# Mutating a nanobody against a bacterial nucleotidyltransferase domain

The surface covered by this nanobody was mostly helical, formed by one stretch near the target's N-terminus and another from the middle of its chain. It mixed hydrophobic side chains with polar and charged ones. The target was a bacterial polymerase beta nucleotidyltransferase domain-containing protein, possibly just one domain of it.

Target sequence: MNKIIYLISTHINIFELFTEVYIFGSIVKNSEFPNDIDLLLVYEEYTKEIENEKNIIDEFLATLFKLEIDITLLSEKELMQTNFLEKISFNYQKLK

Starting nanobody (VHH): EVQLVESGGGLVQAGGSLRLSCVASGIIDDDVPMAWYRQPPGNERDWVATIADEFAMYADSVKGRFTVSRDNAKNTLYLQMNSLEPEDTATYYCWDIDTLIWGQGTLVTVSS

Structure prediction before any mutation:
């Protein structure tokens, strides 16, 4: 398991407000030295708390890994409507 | 080789407080991410808190009760535990995230 994916997984509780969490992009495609970490965070209902928590997670992970964190934030409905997982050709790892 | 030694564990009544210490043989500063984990009896290790630079994140079960901090002059990571509950009973481990090195653990027992 990739060290970054492992370390995010050992911190999975930071994503308590989100119903699903996916990691995708270069790190899943076996890049040894990714320039960034691509995350998809899925929520049920939008609240101010969801936006605040996304920003906290972004800053924490960027500080932890010294990498840019690219977070895509979608509701469950938006996830279905955009076909996001199909558009990335199912090249992801589901963490939650 | 980095070595981590936890201390400060013990027996405490519910509602009480303890402060755990983790002393590192190497330098721990704002650039070295460090974490606390705990292993309840008969269970897997659970994440408690992580500090990276000045950022600290906590597991939901301990938010508002536990505070992680560090004293770089003493090469020491701290975990201040307040409002302890019996469910906090566990062996607490210090972890150097960069090197993946664990300490030996310190036992905390919270009686009701």
């Amino acid at each position: 398991m990739n060290k970054i994916i492992y370390l995010i997984s050992t911190h999975i509780n930071i994503f308590e407000l989100f119903t699903e969490v996916y990691i995708f992009g270069s790190i899943v495609k076996n890049s040894e030295f990714p320039n960034d970490i691509d995350l998809l965070l899925v929520y049920e209902e939008y609240t101010k708390e969801i936006e605040n928590e996304k920003n906290i997670i972004d800053e924490f992970l960027a500080t932890l890994f010294k990498l840019e964190i690219d977070i895509t934030l979608l509701s469950e409905k938006e996830l279905m409507q955009t076909n996001f997982l199909e558009k990335i050709s199912f090249n992801y790892q589901k963490l939650k | 080789e980095v070595q981590l030694v936890e201390s400060g564990g013990g027996l405490v009544q519910a509602g009480g407080s303890l402060r755990l210490s983790c002393v590192a043989s190497g330098i721990i500063d704002d650039d070295v991410p460090m974490a606390w984990y705990r292993q309840p009896p008969g269970n897997e290790r659970d994440w408690v808190a992580t500090i990276a630079d000045e950022f600290a994140m906590y597991a939901d079960s301990v938010k508002g009760r536990f505070t992680v901090s560090r004293d770089n002059a003493k090469n020491t990571l701290y975990l201040q535990m307040n409002s302890l509950e019996p469910e906090d009973t566990a062996t607490y481990y210090c972890w150097d995230i960069d090197t993946l090195i664990w300490g030996q653990g310190t036992l905390v027992t919270v009686s009701s």

The structures were all modeled, so every effect on binding described here is a prediction, not a measurement. Numbering runs sequentially along each chain and follows no antibody scheme. Each variant carried one nanobody mutation and was compared with the running best, initially the starting design.

## The CDRs over the two helical stretches

M57Q, in CDR2, was predicted to be strongly deleterious. The methionine had rested against the target's I14, I56 and F60, and a polar amide plausibly suited that hydrophobic patch less well. The variant could not be placed reliably on the target, so this explanation came from the old contacts alone.

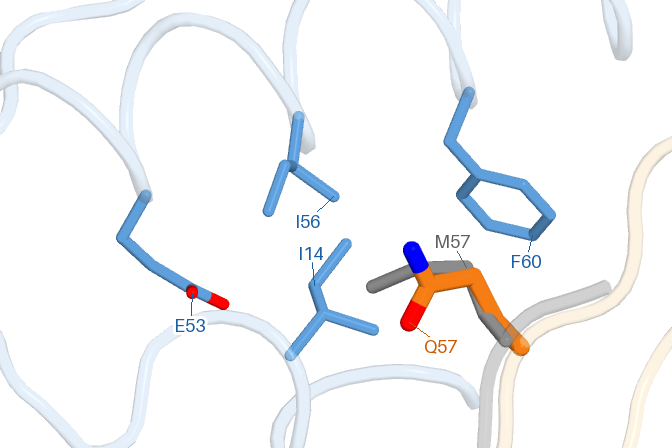
M57Q beside target residues I14, E53, I56 and F60, with the old side chain in gray, the new one in orange and the target's residues in blue. These views use one predicted model apiece and draw its polar contacts as dashes; the text follows the consensus of the predictions, so the two can differ.

The CDR3 variant L100F was expected to be a weaker binder. Leucine had leaned against the target's K3. A larger, stiffer ring may have been hard to accommodate there, but the modeled complex was too uncertain to show it.

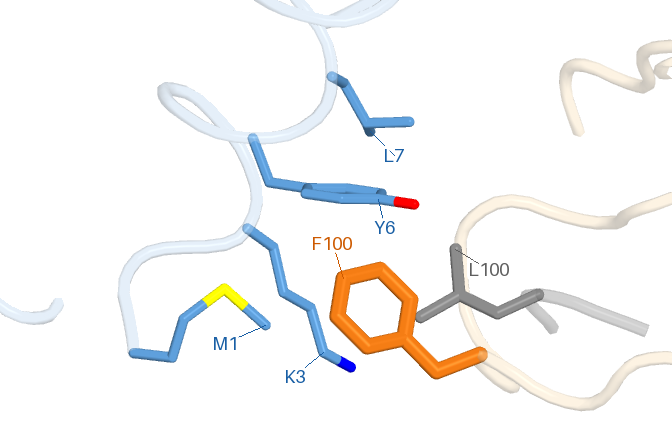
L100F with target residues M1, K3, Y6 and L7.

Back in CDR2, A52P was predicted to be deleterious. The small alanine had sat against the target's T63 and L64. Proline adds bulk and restricts the backbone, either of which could have disturbed that fit, though no dependable binding geometry emerged.

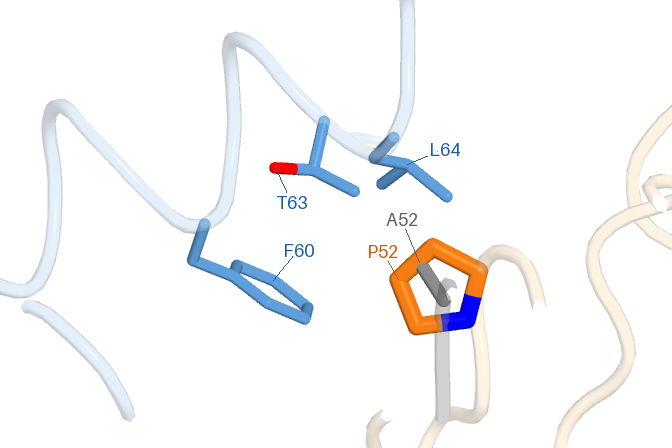
A52P near the target's F60, T63 and L64.

With P33I in CDR1, the nanobody was expected to be a much weaker binder. Proline had touched the target's L64, and isoleucine might seem a natural partner for a leucine. Its branched shape may have fitted poorly, but the variant's position on the target remained unresolved.

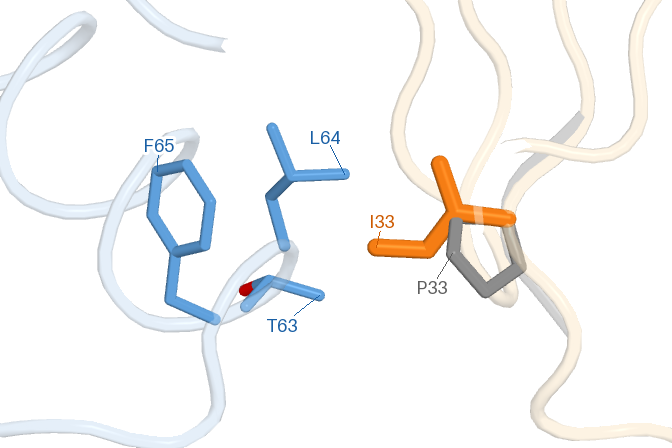
P33I laid onto the earlier design's pose, with target residues T63, L64 and F65.

L100D was predicted to be strongly beneficial. Where leucine had lain against the target's K3, aspartate only grazed it and formed no salt bridge. Elsewhere, the nanobody's D31 gained a backbone hydrogen bond to target K66, framework Y37 switched its hydrogen bonding from target T10 to Y6, and framework W47 traded contact with target I14 for T10.

A negative charge near a lysine may have helped, as may the slight reseating of the interface, but the local contacts did not explain so large a gain. L100D was carried forward in the running best.

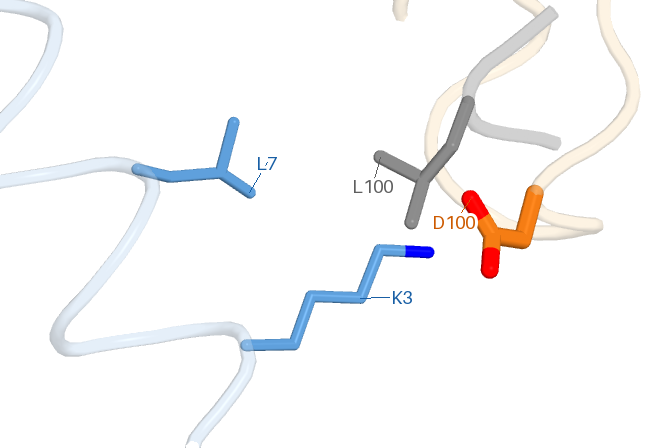
L100D alongside target residues K3 and L7.

## Around the target's F60 and L7

The CDR2 mutation F55L was expected to give a weaker binder. Phenylalanine had covered the target's E59, F60 and T63, and leucine reached the same residues. A broad aromatic ring probably filled this surface better than a smaller aliphatic group.

The nanobody's Y37 also moved its hydrogen bond from target Y6 back to T10, while its W47 regained one to target H11. These shifts recurred in other variants, so they were hard to attribute to this particular side chain.

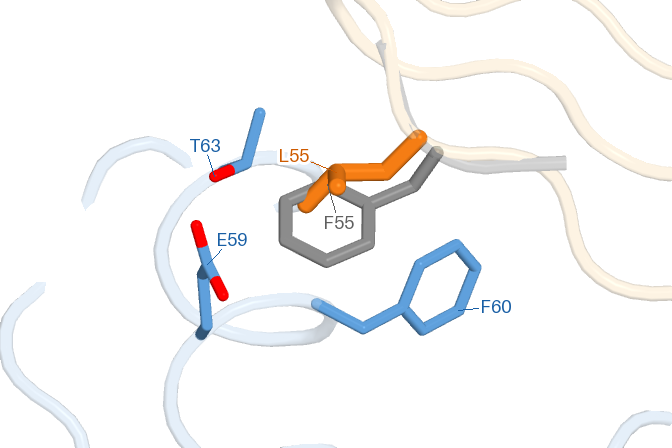
F55L facing the target's E59, F60 and T63.

Tried on the L100D background, M57Q was predicted to be deleterious. Here methionine's contact was with target F60, and glutamine kept it. The amide gained no hydrogen bond to the target, which may have left it a poorer neighbor for the aromatic ring.

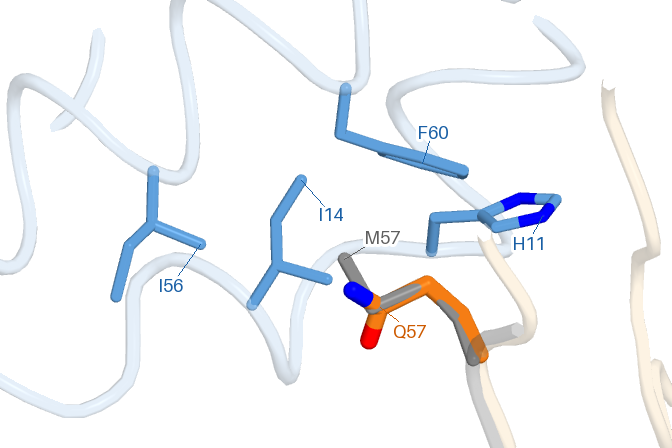
M57Q among target residues H11, I14, I56 and F60.

For I97V, in CDR3, the predicted effect was neutral. Valine preserved the backbone hydrogen bond to target K3 but, being a carbon shorter, lost isoleucine's contact with target L7. The nanobody's F55 and W95 also lost touch with target T63 and Y6, respectively. Those contacts were apparently dispensable in this setting, and the running best kept its isoleucine.

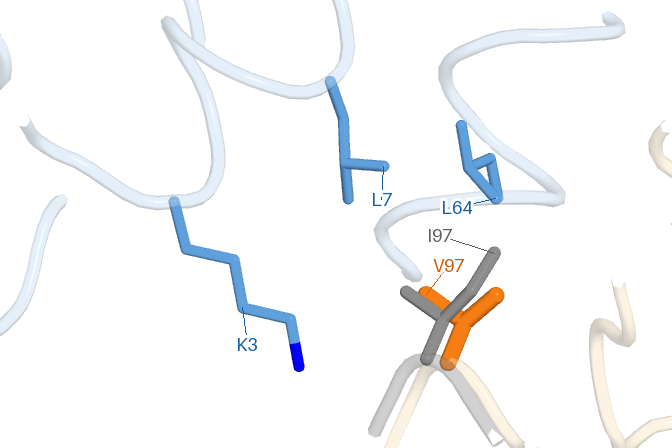
I97V with the target's K3, L7 and L64.

A52K was expected to make a far weaker binder. Alanine had touched target L64, whereas lysine contacted both T63 and L64 and hydrogen-bonded to the T63 backbone. Meanwhile, the nanobody's P33 lost its contact with L64, and its D31 lost the bond to target K66. The long, charged side chain seemed to have made its own contacts at the expense of CDR1. Together with A52P, this suggested that position 52 had little room to spare.

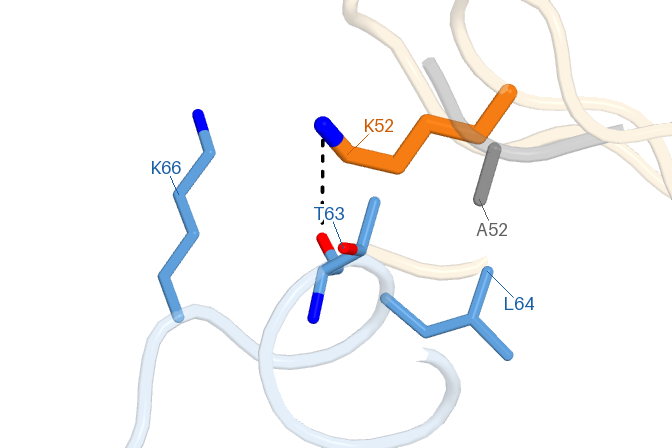
A52K next to target residues T63, L64 and K66.

The prediction for F55P was strongly deleterious. Proline held no lasting contact with the target, giving up phenylalanine's coverage of E59, F60 and T63. The nanobody's Y58 also lost its backbone hydrogen bond to target N13, and its T50 shifted packing from target H11 to L64. Losing the ring probably did much of the damage, perhaps compounded by proline's effect on the loop.

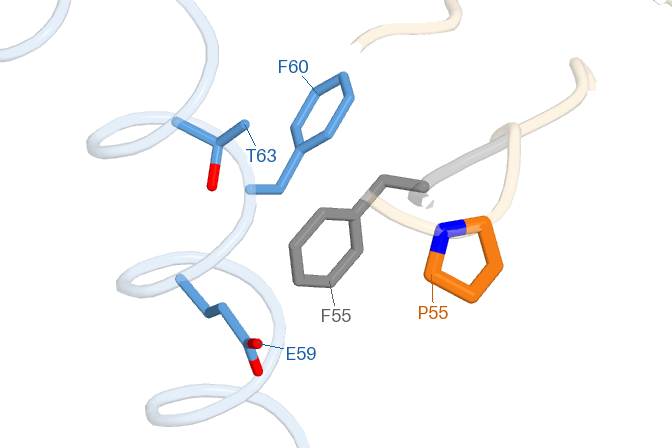
F55P opposite the target's E59, F60 and T63.

## Polar contacts and the end of the target's central helix

D98N, in CDR3, was predicted to be deleterious. Aspartate had formed a salt bridge with target K66, while asparagine merely brushed target K3. The two side chains are nearly the same size, so the lost charge was the likeliest cause.

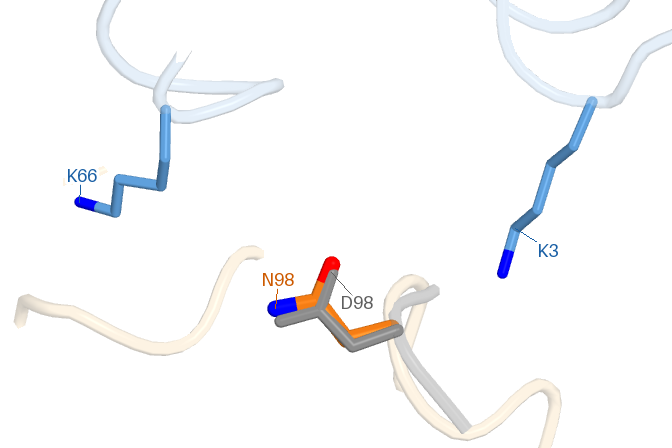
D98N with target residues K3 and K66.

The CDR2 variant Y58D was expected to be a weaker binder. Position 58 had made a backbone hydrogen bond to target N13, and with aspartate it hardly reached that residue. Since the bond did not use the tyrosine ring, the effect was probably indirect, with the ring helping to hold the nanobody's backbone in place.

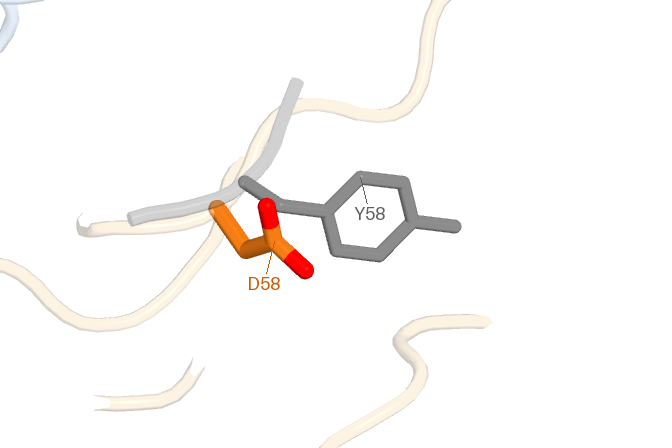
Y58D, with no target residue close enough to be drawn.

Also in CDR2, T50S was predicted to be highly deleterious. Threonine had hydrogen-bonded to target H11 and nestled against H11 and F60. Serine keeps the hydroxyl but lacks the methyl group, which may have both filled space and oriented the bond. The variant gave no trustworthy complex in which to check this.

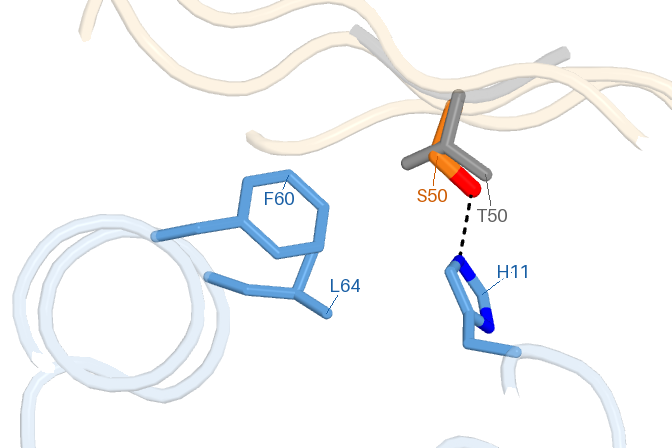
T50S near the target's H11, F60 and L64.

P33N was expected to yield a stronger binder. Asparagine kept proline's contact with target L64 and added hydrogen bonds to the backbone of T63 and L64. Backbone carbonyls at the end of a helix often lack partners, and an amide can supply them where neither proline nor isoleucine can.

The nanobody's Y37 and W47 shifted just as they had in several variants predicted to be weaker, so the new bonds from N33 were the more convincing explanation. P33N joined L100D in the running best.

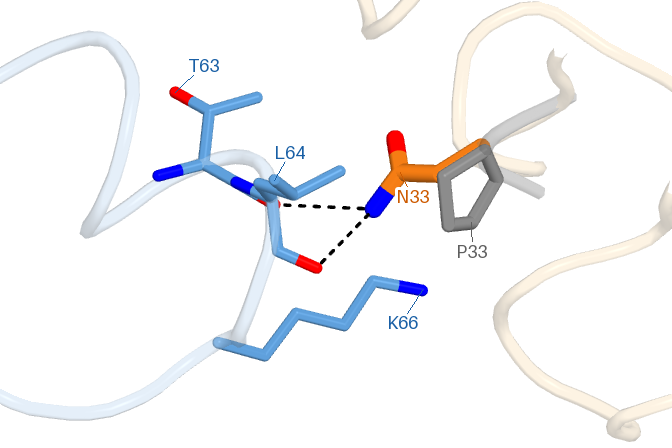
P33N beside target residues T63, L64 and K66.

## CDR2 along the target's E59 and F60

On this background, M57Q was predicted to be neutral. Glutamine touched target I14 and F60, just as methionine had. The nanobody's Y37 lost its packing against target Y6 and T10 and moved its hydrogen bond to Y6, while its A52 picked up target T63.

The same mutation had now ranged from a large predicted loss to no clear change. The rest of the interface may have become more forgiving, although the contacts did not establish why. Methionine was retained.

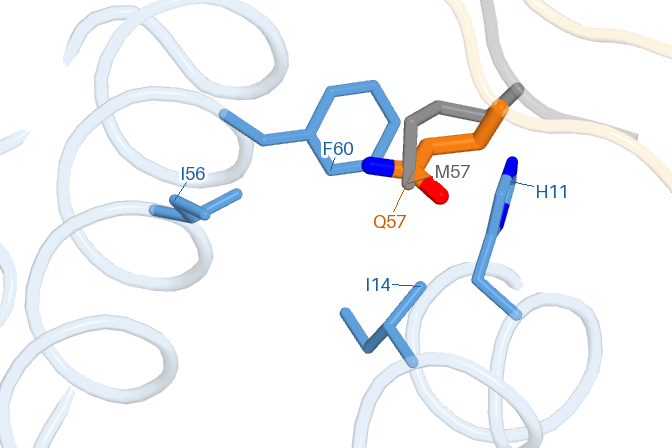
M57Q with the target's H11, I14, I56 and F60.

F55A was expected to be a much weaker binder. Alanine made no consistent contact with the target, leaving the E59, F60 and T63 surface without its aromatic cover. No other contacts changed, which pointed to the ring itself as the important feature.

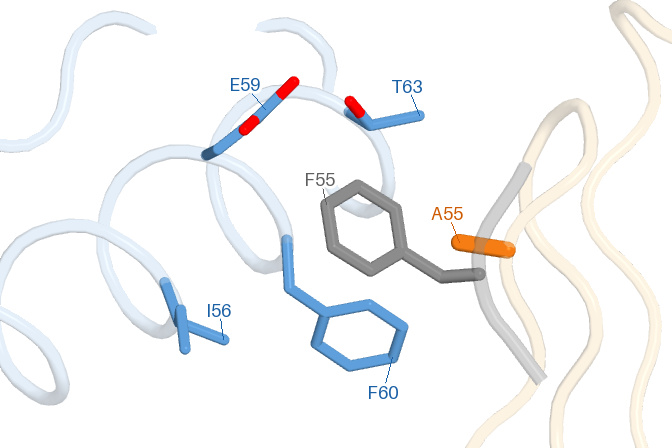
F55A across from target residues I56, E59, F60 and T63.

Retested with N33 present, F55L was predicted to be deleterious. Leucine again reached target E59, F60 and T63, and this time the remaining contacts were unchanged. It seemed to replace part of the ring's contribution, since the loss was smaller than with alanine.

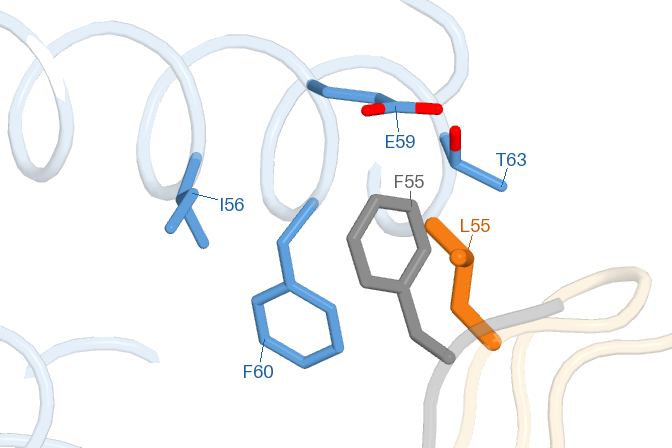
F55L against the target's I56, E59, F60 and T63.

A strongly deleterious effect was predicted for F55D. Aspartate sustained none of phenylalanine's contacts. It was short and polar where a large hydrophobic group had been, and its charge may also have been repelled by target E59.

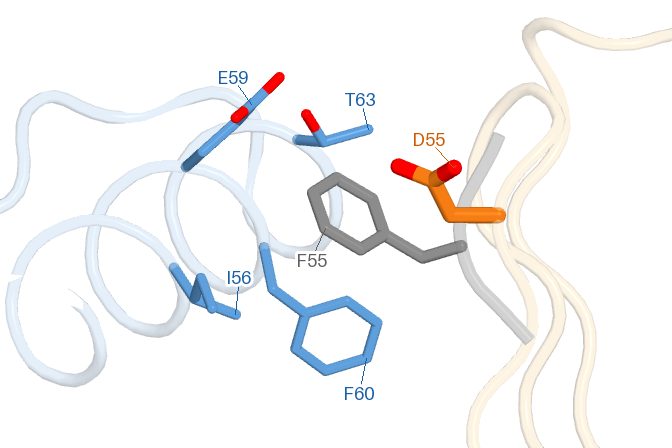
F55D with target residues I56, E59, F60 and T63.

One position along, E54K was predicted to be beneficial. The nanobody's glutamate had sat close to the target's E59, putting like charges together. Lysine formed a salt bridge with E59 instead, and no other contacts changed. Turning repulsion into attraction was the natural explanation, and the mutation was kept.

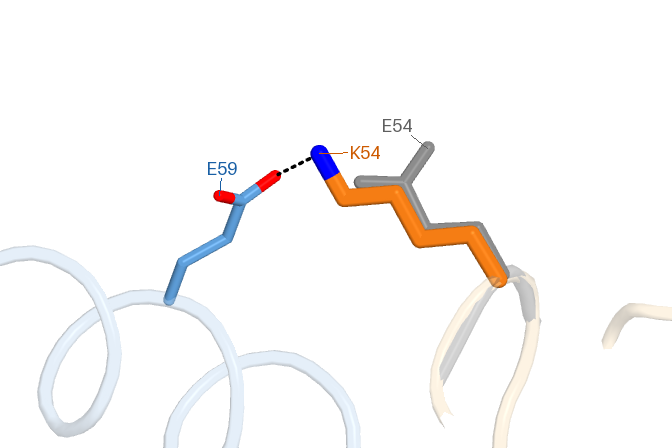
E54K beside the target's E59.

## The whole interface

The best design overall combined P33N, E54K and L100D. It was expected to be a far stronger binder than the starting nanobody, and its interface was modeled with confidence.

Final sequence: EVQLVESGGGLVQAGGSLRLSCVASGIIDDDVNMAWYRQPPGNERDWVATIADKFAMYADSVKGRFTVSRDNAKNTLYLQMNSLEPEDTATYYCWDIDTDIWGQGTLVTVSS

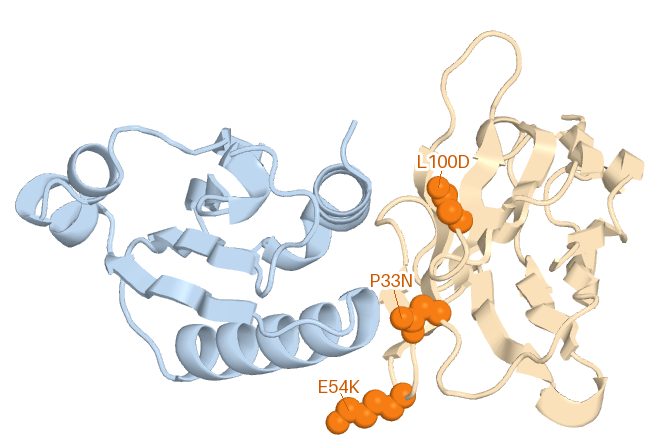
The final complex, with the target in pale blue, the nanobody in pale orange and the side chains that differ from the start as orange spheres.

The predictions favored a binder that covered the target's F60 and its neighbors closely. That meant phenylalanine at nanobody position 55, threonine at 50 to pack and hydrogen-bond with target H11, and a small alanine at 52. Methionine was the safer choice at 57, although glutamine was tolerated once N33 and D100 were both present. Tyrosine at 58 appeared to support the backbone bond to target N13. The nanobody's Y37, W47 and W95 covered the N-terminal helical stretch but were never mutated, so their importance was untested, while position 97 accepted isoleucine or valine.

Around that core, the predictions favored well-matched polar groups: asparagine at 33 for the backbone of target T63 and L64, lysine at 54 for target E59, and aspartate at 98 for target K66. Aspartate at 100, near target K3, brought the largest predicted gain, though for the least clear reason. The changes to avoid were shrinking 50 or 55, putting proline or lysine at 52, using isoleucine at 33 or phenylalanine at 100, replacing Y58 with aspartate, neutralizing D98, and placing an acid next to the target's E59.